The target was a beta-hydroxyacyl-ACP dehydratase from Acidobacteriota.

Target sequence: MRFVLIDRFLELEPGRRAVARKVFRPEEEVFLDHFPGLPVVPGVLLTEAMGQTAGWLLAAGYGFARWPLLVMVEKAKFRRLVRPGEELVLSATVTQRGQEDFEARTVAEAAGERVADARLLFHVFDLPGDARLRESLAEWGRQTFASLRPEGGV

Starting nanobody (VHH), numbered sequentially along the chain: QVQLAETGGGLVQPGGARTLSCAASESISSFLSMGWYRQAPGKPRELVAEIYSLGTTRYGDSLKGRFTISRDNAANTVNLQMNNLAPEDTALYYCNAQLSRGFGFYNYWGQGTQVTVSS

Here is the predicted structure of the unmutated complex.
């Protein structure tokens, strides 16, 4: 499965807040086993989607030369089952807690109802590898982030 | 609308230095990035330098050692220090800003300032 778990950004406020949209597709292989006859979005994928909303914002703030990695999940709550096909609005409010450490308060909503929330901690790493690999990853990040931001209004 | 105003262009001798400045009509602390591009006659516009909201910089392939971008949030400006200028640096230099507003993502461009390296 592709591991970009947001479809597009709706709002970006650098260093502070991001809002993104996600719809999990019913044909994704995870739903064959989660659960047969009753497709339900796994709580860990909701957590990752909320985390990526913050993570892309932070990576963009560093020009994709440095990347945030999730280092702790705190107080994650899953308030109801979420089915594939539901439109999720994901929000993340970030706070810097150290030179390279960020907290994100994250929420997932469907139809105006909060369905999940968590407090996530990120540490910003220099990715391993030589300069050529890091530039390739930075270019991939720039292109991918651009694809998540439709130009002009939505 | 965001307005970007470039200053600092003009005629420079080879080996000389010049600082371009771009003043924004709004707080630049809320921008995703700001940068400088240039276009010489008969050539495509190319990246010169870009600065992202958390301070990381990116330069065009052949320019990194001679040009330095910096941001001053208090003055609401982005500056390009250009050193050891050569005739191939002659171009119209444009300020660019990328930002999110409401539900849209926008690029804004200045009018450009001409840098001409003579002789």
């Amino acid at each position: 499965m592709r591991f970009v778990l947001i479809d597009r950004f709706l709002e970006l406020e650098p260093g502070r807040r991001a809002v993104a949209r996600k719809v999990f597709r019913p044909e994704e292989e995870v739903f064959l086993d989660h659960f047969p006859g009753l497709p339900v979005v796994p709580g860990v994928l909701l957590t990752e989607a909320m985390g990526q909303t913050a993570g892309w914002l932070l990576a963009a703030g560093y020009g994709f030369a440095r990347w945030p990695l999730l280092v702790m999940v705190e107080k994650a709550k899953f308030r109801r089952l979420v089915r594939p096909g539901e439109e999720l609005v994901l929000s993340a409010t970030v706070t810097q807690r150290g030179q390279e450490d960020f907290e994100a308060r994250t929420v997932a909503e469907a139809a105006g109802e909060r369905v999940a929330d968590a407090r996530l901690l990120f540490h910003v790493f220099d990715l391993p590898g030589d300069a050529r690999l890091r530039e390739s990853l930075a270019e991939w990040g720039r292109q991918t982030f651009a694809s998540l931001r439709p130009e002009g209004g939505v | 609308q965001v307005q970007l105003a470039e200053t600092g262009g003009g005629l420079v001798q080879p080996g000389g230095a010049r600082t371009l400045s771009c003043a924004a009509s709004e707080s630049i602390s809320s921008f995703l990035s700001m940068g400088w591009y240039r276009q010489a006659p008969g050539k495509p516009r190319e990246l010169v330098a870009e600065i992202y909201s958390l301070g990381t910089t990116r330069y065009g392939d052949s320019l990194k050692g001679r040009f330095t971008i910096s941001r001053d949030n208090a003055a609401n400006t982005v500056n390009l220090q250009m050193n050891n200028l050569a005739p191939e640096d002659t171009a119209l230099y444009y300020c660019n800003a990328q930002l999110s507003r409401g539900f849209g993502f926008y690029n804004y461009w200045g009018q450009g300032t001409q840098v001409t390296v003579s002789s």

All structures and binding outcomes described here were computational predictions, and none was tested by experiment.

With Y106S in CDR3, the first candidate was predicted to bind the target more loosely than the starting design, which served as the baseline. Binder Y106 had rested against target G152, and the serine variant could not be placed reliably. A glycine leaves backbone exposed, which a flat ring probably covered better than a short polar side chain could.

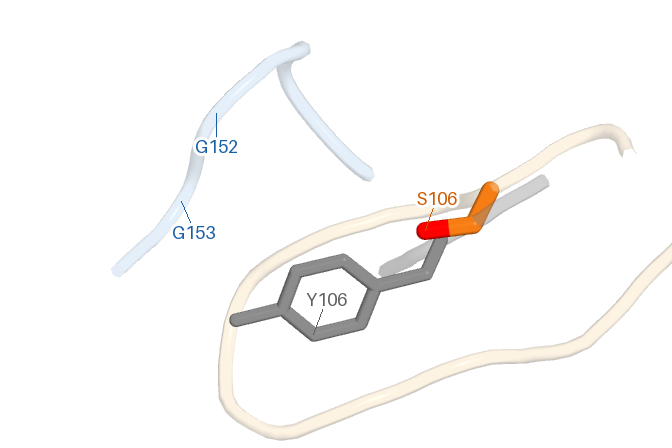
Y106S beside target G152 and G153, with the old side chain in gray, the new one in orange and target residues in blue. Dashes in these pictures mark polar contacts in a single prediction; only those that persist from model to model count as bonds in the text.

For the candidate combining S53D in CDR2 with S100T and F103Q in CDR3, the predicted result was a large loss relative to the baseline. Binder S53 had lain against target P14, S100 had contacted L12 and hydrogen-bonded to its backbone, and F103 had met L10. No dependable pose emerged. Adding charge and polarity beside these nonpolar residues may have been costly, but the mutations could not be judged separately.

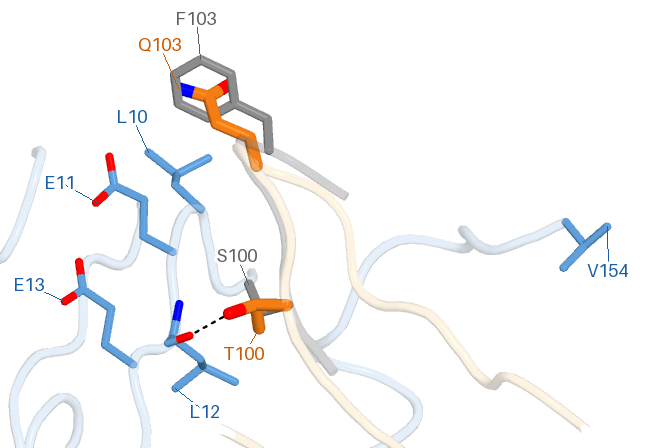
F103Q and S100T near target L10, E11, L12, E13 and V154.

Introducing G55Y into CDR2 was predicted to loosen the binder's grip considerably. The glycine had only grazed target G61, so lost contact hardly explained why the variant lacked a settled pose. Glycine tolerates backbone angles that tyrosine disfavors, and the loop may have needed that freedom.

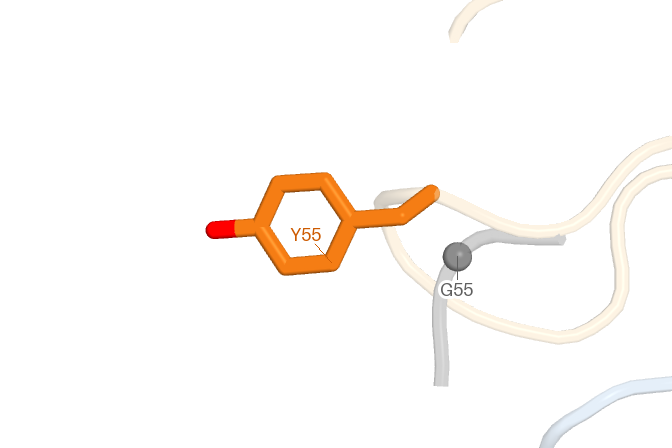
G55Y, overlaid on the baseline pose, with no target residue close enough to be drawn.

Together, Y52S, T56N and F103Y made the nanobody a much poorer predicted binder than the baseline. Binder Y52 had covered target G63, T56 had contacted Y62 and hydrogen-bonded to its backbone, and F103 had lain on L10. The variant's placement was uncertain. Removing the ring over G63 was one plausible cause among several.

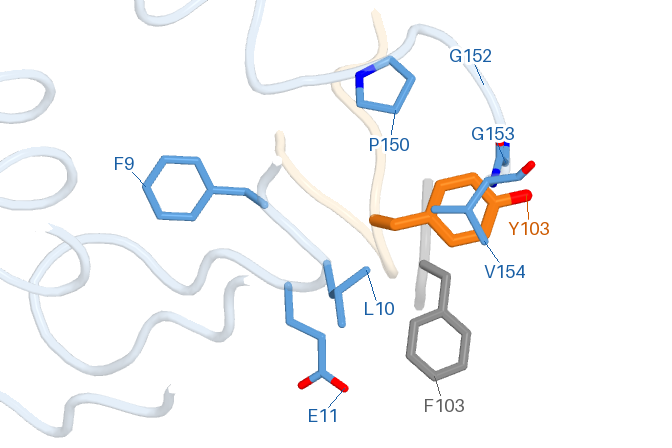
F103Y, overlaid on the baseline pose, near target F9 to E11, P150 and G152 to V154.

A candidate carrying F31E in CDR1 and G102M and N107S in CDR3 was expected to bind far worse than the baseline. Binder F31 had only brushed target P14, G102 had brushed L10 and E11, and N107 had made no persistent contact. These sparse contacts did not account for the absence of a reliable pose, and altered loop shape was a possible cause.

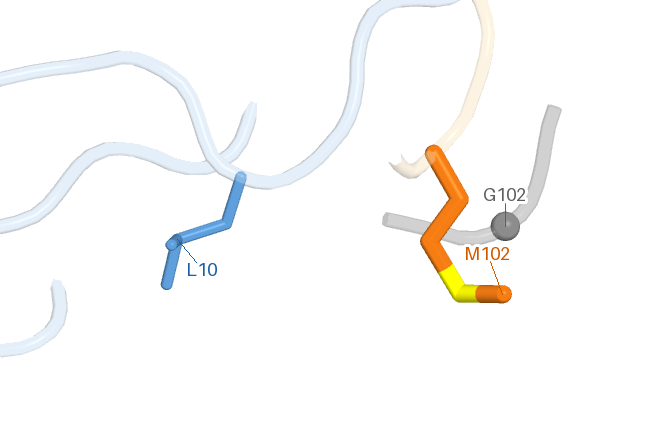
G102M beside target L10.

The CDR2 combination L54P, G55I and T56N was a major predicted setback. Binder L54 had contacted target G61 and Y62 and shared a backbone hydrogen bond with G61, while G55 grazed G61 and T56 bonded to the Y62 backbone. No convincing arrangement was found for the variant. Proline and branched isoleucine both restrict the backbone, so they may have distorted this loop.

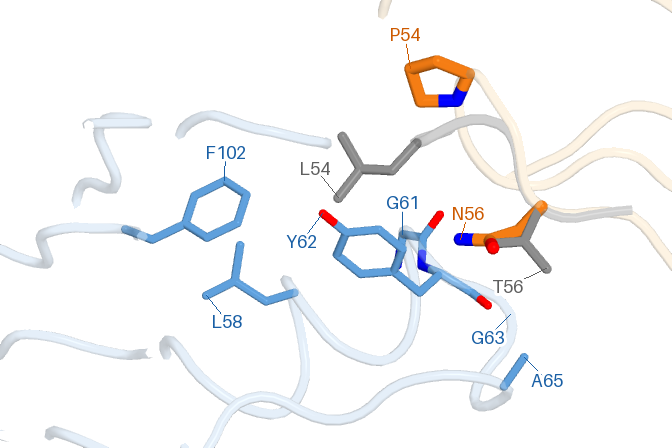
T56N and L54P, overlaid on the baseline pose, near target L58, G61 to G63, A65 and F102.

With F31L alone, the binder was predicted to hold the target more loosely, and its pose was unresolved. Leucine preserved hydrophobic character, and the phenylalanine had made only marginal contact with target P14. The ring may therefore have supported the binder's own loops, although the contacts did not establish this.

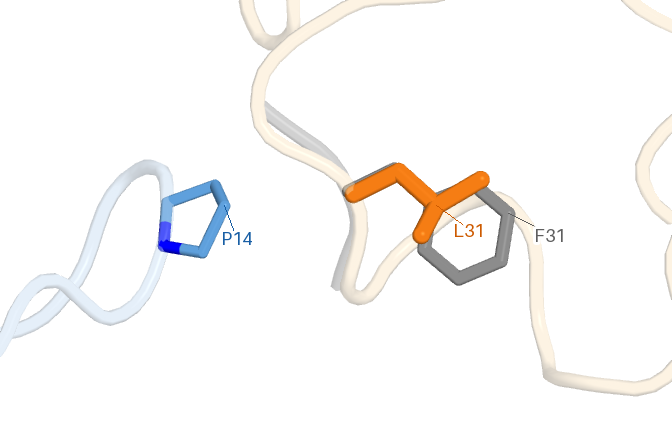
F31L beside target P14.

For T56E in CDR2, the computed result was a gain in binding over the baseline. Binder E56 gave up the threonine's hydrogen bond to the backbone of target Y62, but stayed against that residue and also reached A65. The longer side chain may have covered this patch better, and no salt bridge was seen. This candidate became the baseline.

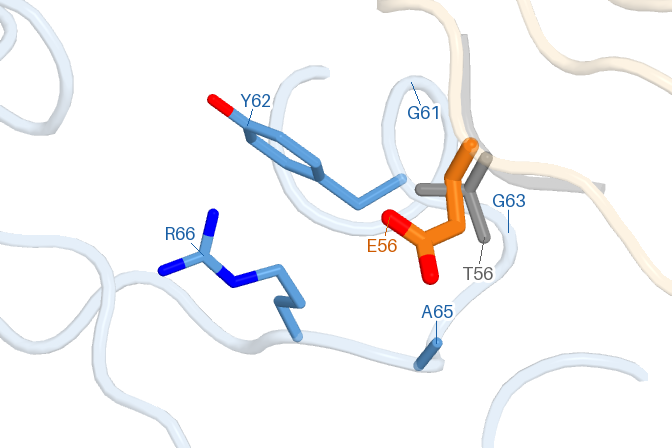
T56E near target G61, Y62, G63, A65 and R66.

Placing E56Y on the new baseline weakened its predicted grip. Tyrosine met the same target residues as glutamate, Y62 and A65, so the contacts did not explain the difference. The flexibility or charge of glutamate may have suited the site better than a rigid ring, and E56 was retained.

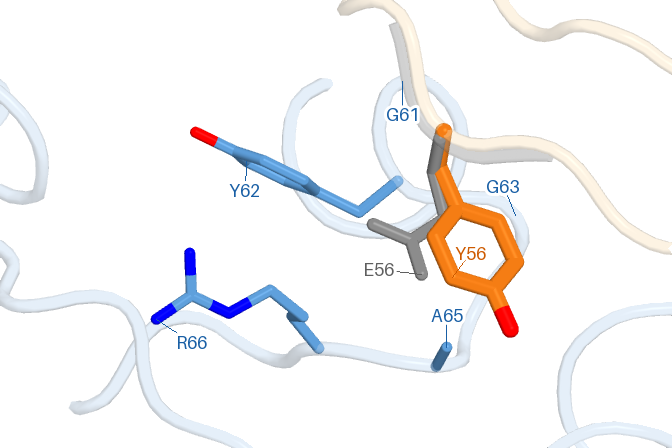
E56Y near target G61, Y62, G63, A65 and R66.

Relative to the baseline, L32I, L54F and F105Y, one in each CDR, gave a far poorer predicted binder with no trustworthy pose. Binder L32 had contacted target L12 and P14, and L54 had sat against G61 and Y62. Binder F105 had touched F9, L12 and R149, with a backbone hydrogen bond to G152. Changed branching, extra bulk or a hydroxyl in nonpolar surroundings could each have disturbed the fit.

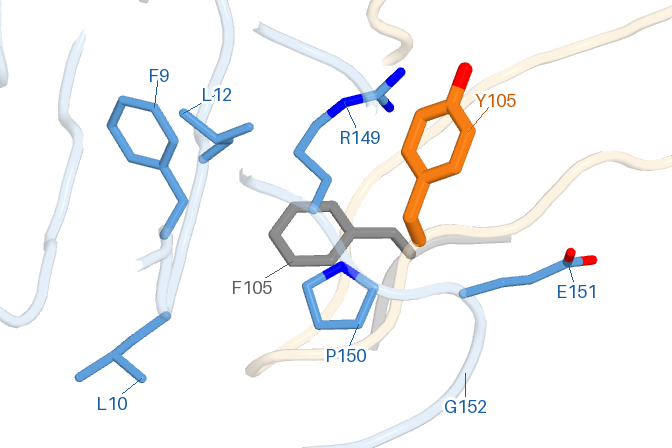
F105Y, overlaid on the baseline pose, near target F9, L10, L12 and R149 to G152.

The CDR3 mutation F103R was expected to bind better than the baseline. Phenylalanine had by then contacted target L10, E11 and V154, with a backbone hydrogen bond to V154, whereas arginine kept only L10. The contacts thus did not explain the gain. A positive charge near the acidic E11 might have helped, although no salt bridge appeared. R103 joined E56 in the baseline.

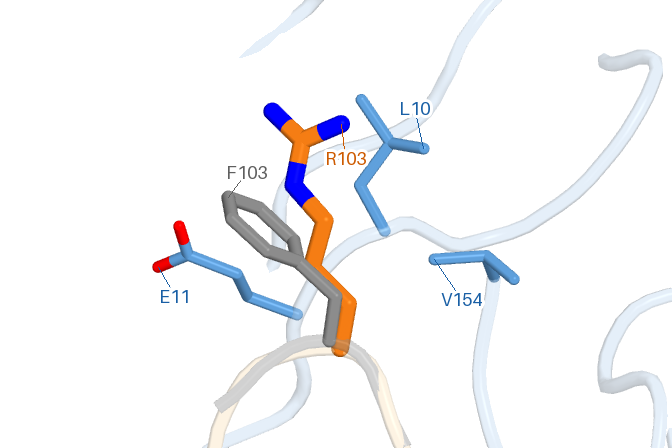
F103R near target L10, E11 and V154.

Adding Y52F, S100F and G104R together was a predicted improvement. Binder F52 kept target Y62 and G63 but lost G61. At binder position 100, the serine's hydrogen bond to the L12 backbone gave way to a ring lying against target F9, L10, E11, L12 and R149. Binder R104 lay along P150, E151 and G152, where glycine had only skimmed G152.

The neighboring contacts also shifted. Binder F105 left target F9 and L12, gaining contact with E151 and a backbone hydrogen bond to P150, and binder L32 eased away from P14. F100 appeared to take over the hydrophobic patch while R104 and F105 held the target's C-terminal loop. No mutation could be credited individually, and all three entered the baseline.

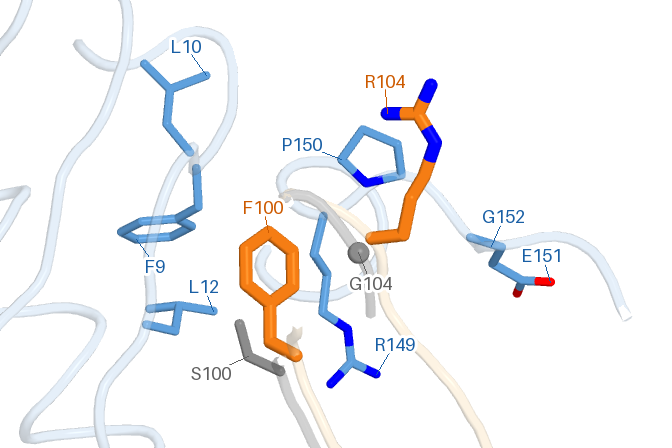
S100F and G104R near target F9, L10, L12 and R149 to G152.

With L54S, G55N and F100M, the binder was predicted to hold the target far more loosely. Binder S54 kept the backbone hydrogen bond to target G61 and added one from its side chain, but lost the leucine's packing against L58 and G61. N55 made no lasting contact. M100 still covered target F9 to L12 but exchanged R149 for P150, while binder R104 lost P150 and L32 regained P14. The added hydrogen bond did not rescue the combination, which may have suffered from lost nonpolar packing or from replacing the glycine.

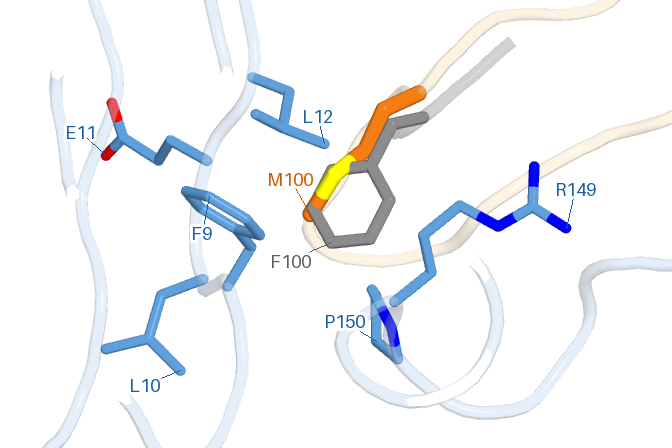
F100M near target F9 to L12, R149 and P150.

For L99Q in CDR3, the predicted result was approximate parity with the baseline. Neither leucine nor glutamine engaged the target consistently, which probably explained the tolerance for a polar side chain. The baseline kept L99.

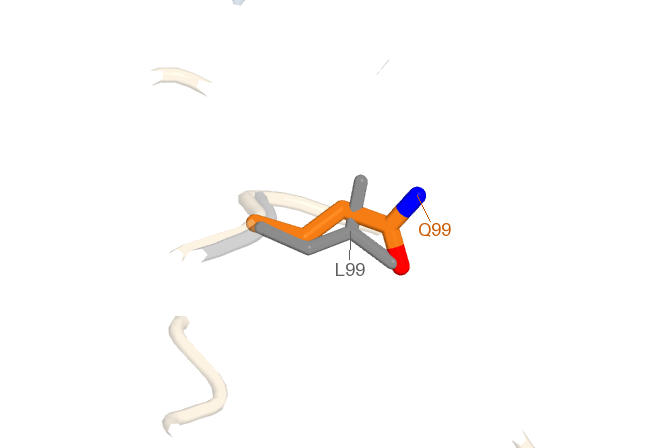
L99Q, with no target residue close enough to be drawn.

Introducing L32F, L54P and R104S sharply loosened the predicted grip and left the binder's position in doubt. Binder L32 had only skirted target L12, P14 and R149, but L54 had engaged L58, G61 and Y62, and R104 had covered P150 to G152. Proline and serine probably weakened separate parts of the interface at once, and a clash from the larger F32 could not be excluded.

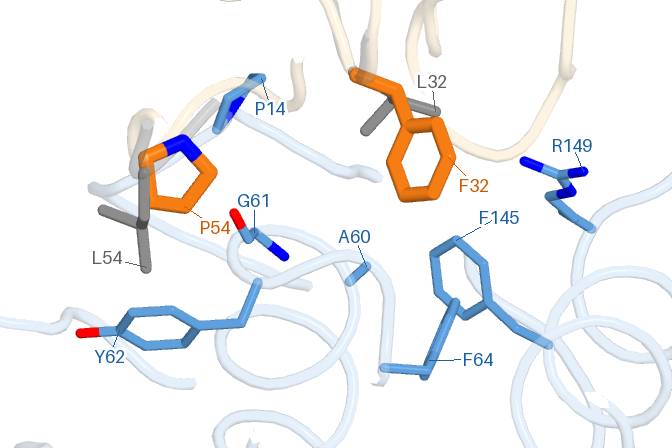
L54P and L32F, overlaid on the baseline pose, near target P14, A60 to Y62, F64, F145 and R149.

The candidate with F31Y, L54V and F100Y was expected to bind much worse than the baseline, and it yielded no secure pose. Valine shortened the binder side chain that had reached target L58. The tyrosines added hydroxyls at F31, which lightly touched target P14, and at F100, which lay against F9 to L12 and R149. Reduced reach or a buried hydroxyl might have been responsible, but neither was tested alone.

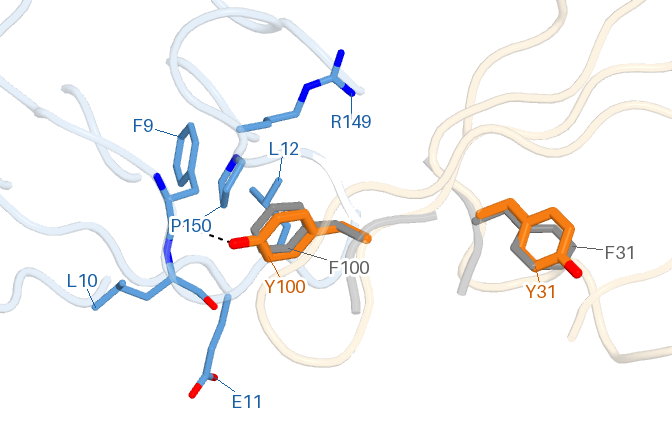
F100Y and F31Y with target F9 to L12, R149 and P150.

The best design overall carried Y52F, T56E, S100F, F103R and G104R. It had a confidently modelled interface and was predicted to bind far better than the starting nanobody.

Final sequence: QVQLAETGGGLVQPGGARTLSCAASESISSFLSMGWYRQAPGKPRELVAEIFSLGETRYGDSLKGRFTISRDNAANTVNLQMNNLAPEDTALYYCNAQLFRGRRFYNYWGQGTQVTVSS

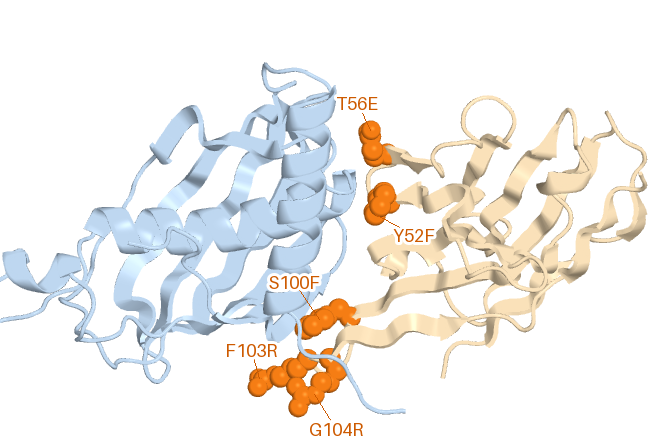
The final complex, with the target in pale blue, the binder in pale orange and side chains that differ from the start as orange spheres.

The predictions favored a binder that held the target's F9 to L12 strand and R149 to G152 segment with CDR3, and its L58 to A65 region with CDR2. In CDR3, the preferred arrangement had phenylalanine at 100 on the hydrophobic strand, arginine at 103 beside target L10, and R104, F105 and Y106 along the C-terminal loop. In CDR2, it had an aromatic ring at 52 over target G63, leucine at 54 against L58, G61 and Y62, and glutamate at 56 in preference to threonine or tyrosine. Binder S53 rested on target P14, and binder R58 lay against target R142, a pairing of like charges that was never varied.

The predictions disfavored serine at binder position 106, leucine at 31 and tyrosine at 55, even though F31 and G55 scarcely met the target. Every candidate that replaced L54 also fared much worse, although always alongside other mutations. Overall, the models favored broad side-chain packing, even at the cost of individual hydrogen bonds, with the backbone pairing to target G61, P150 and G152 in place.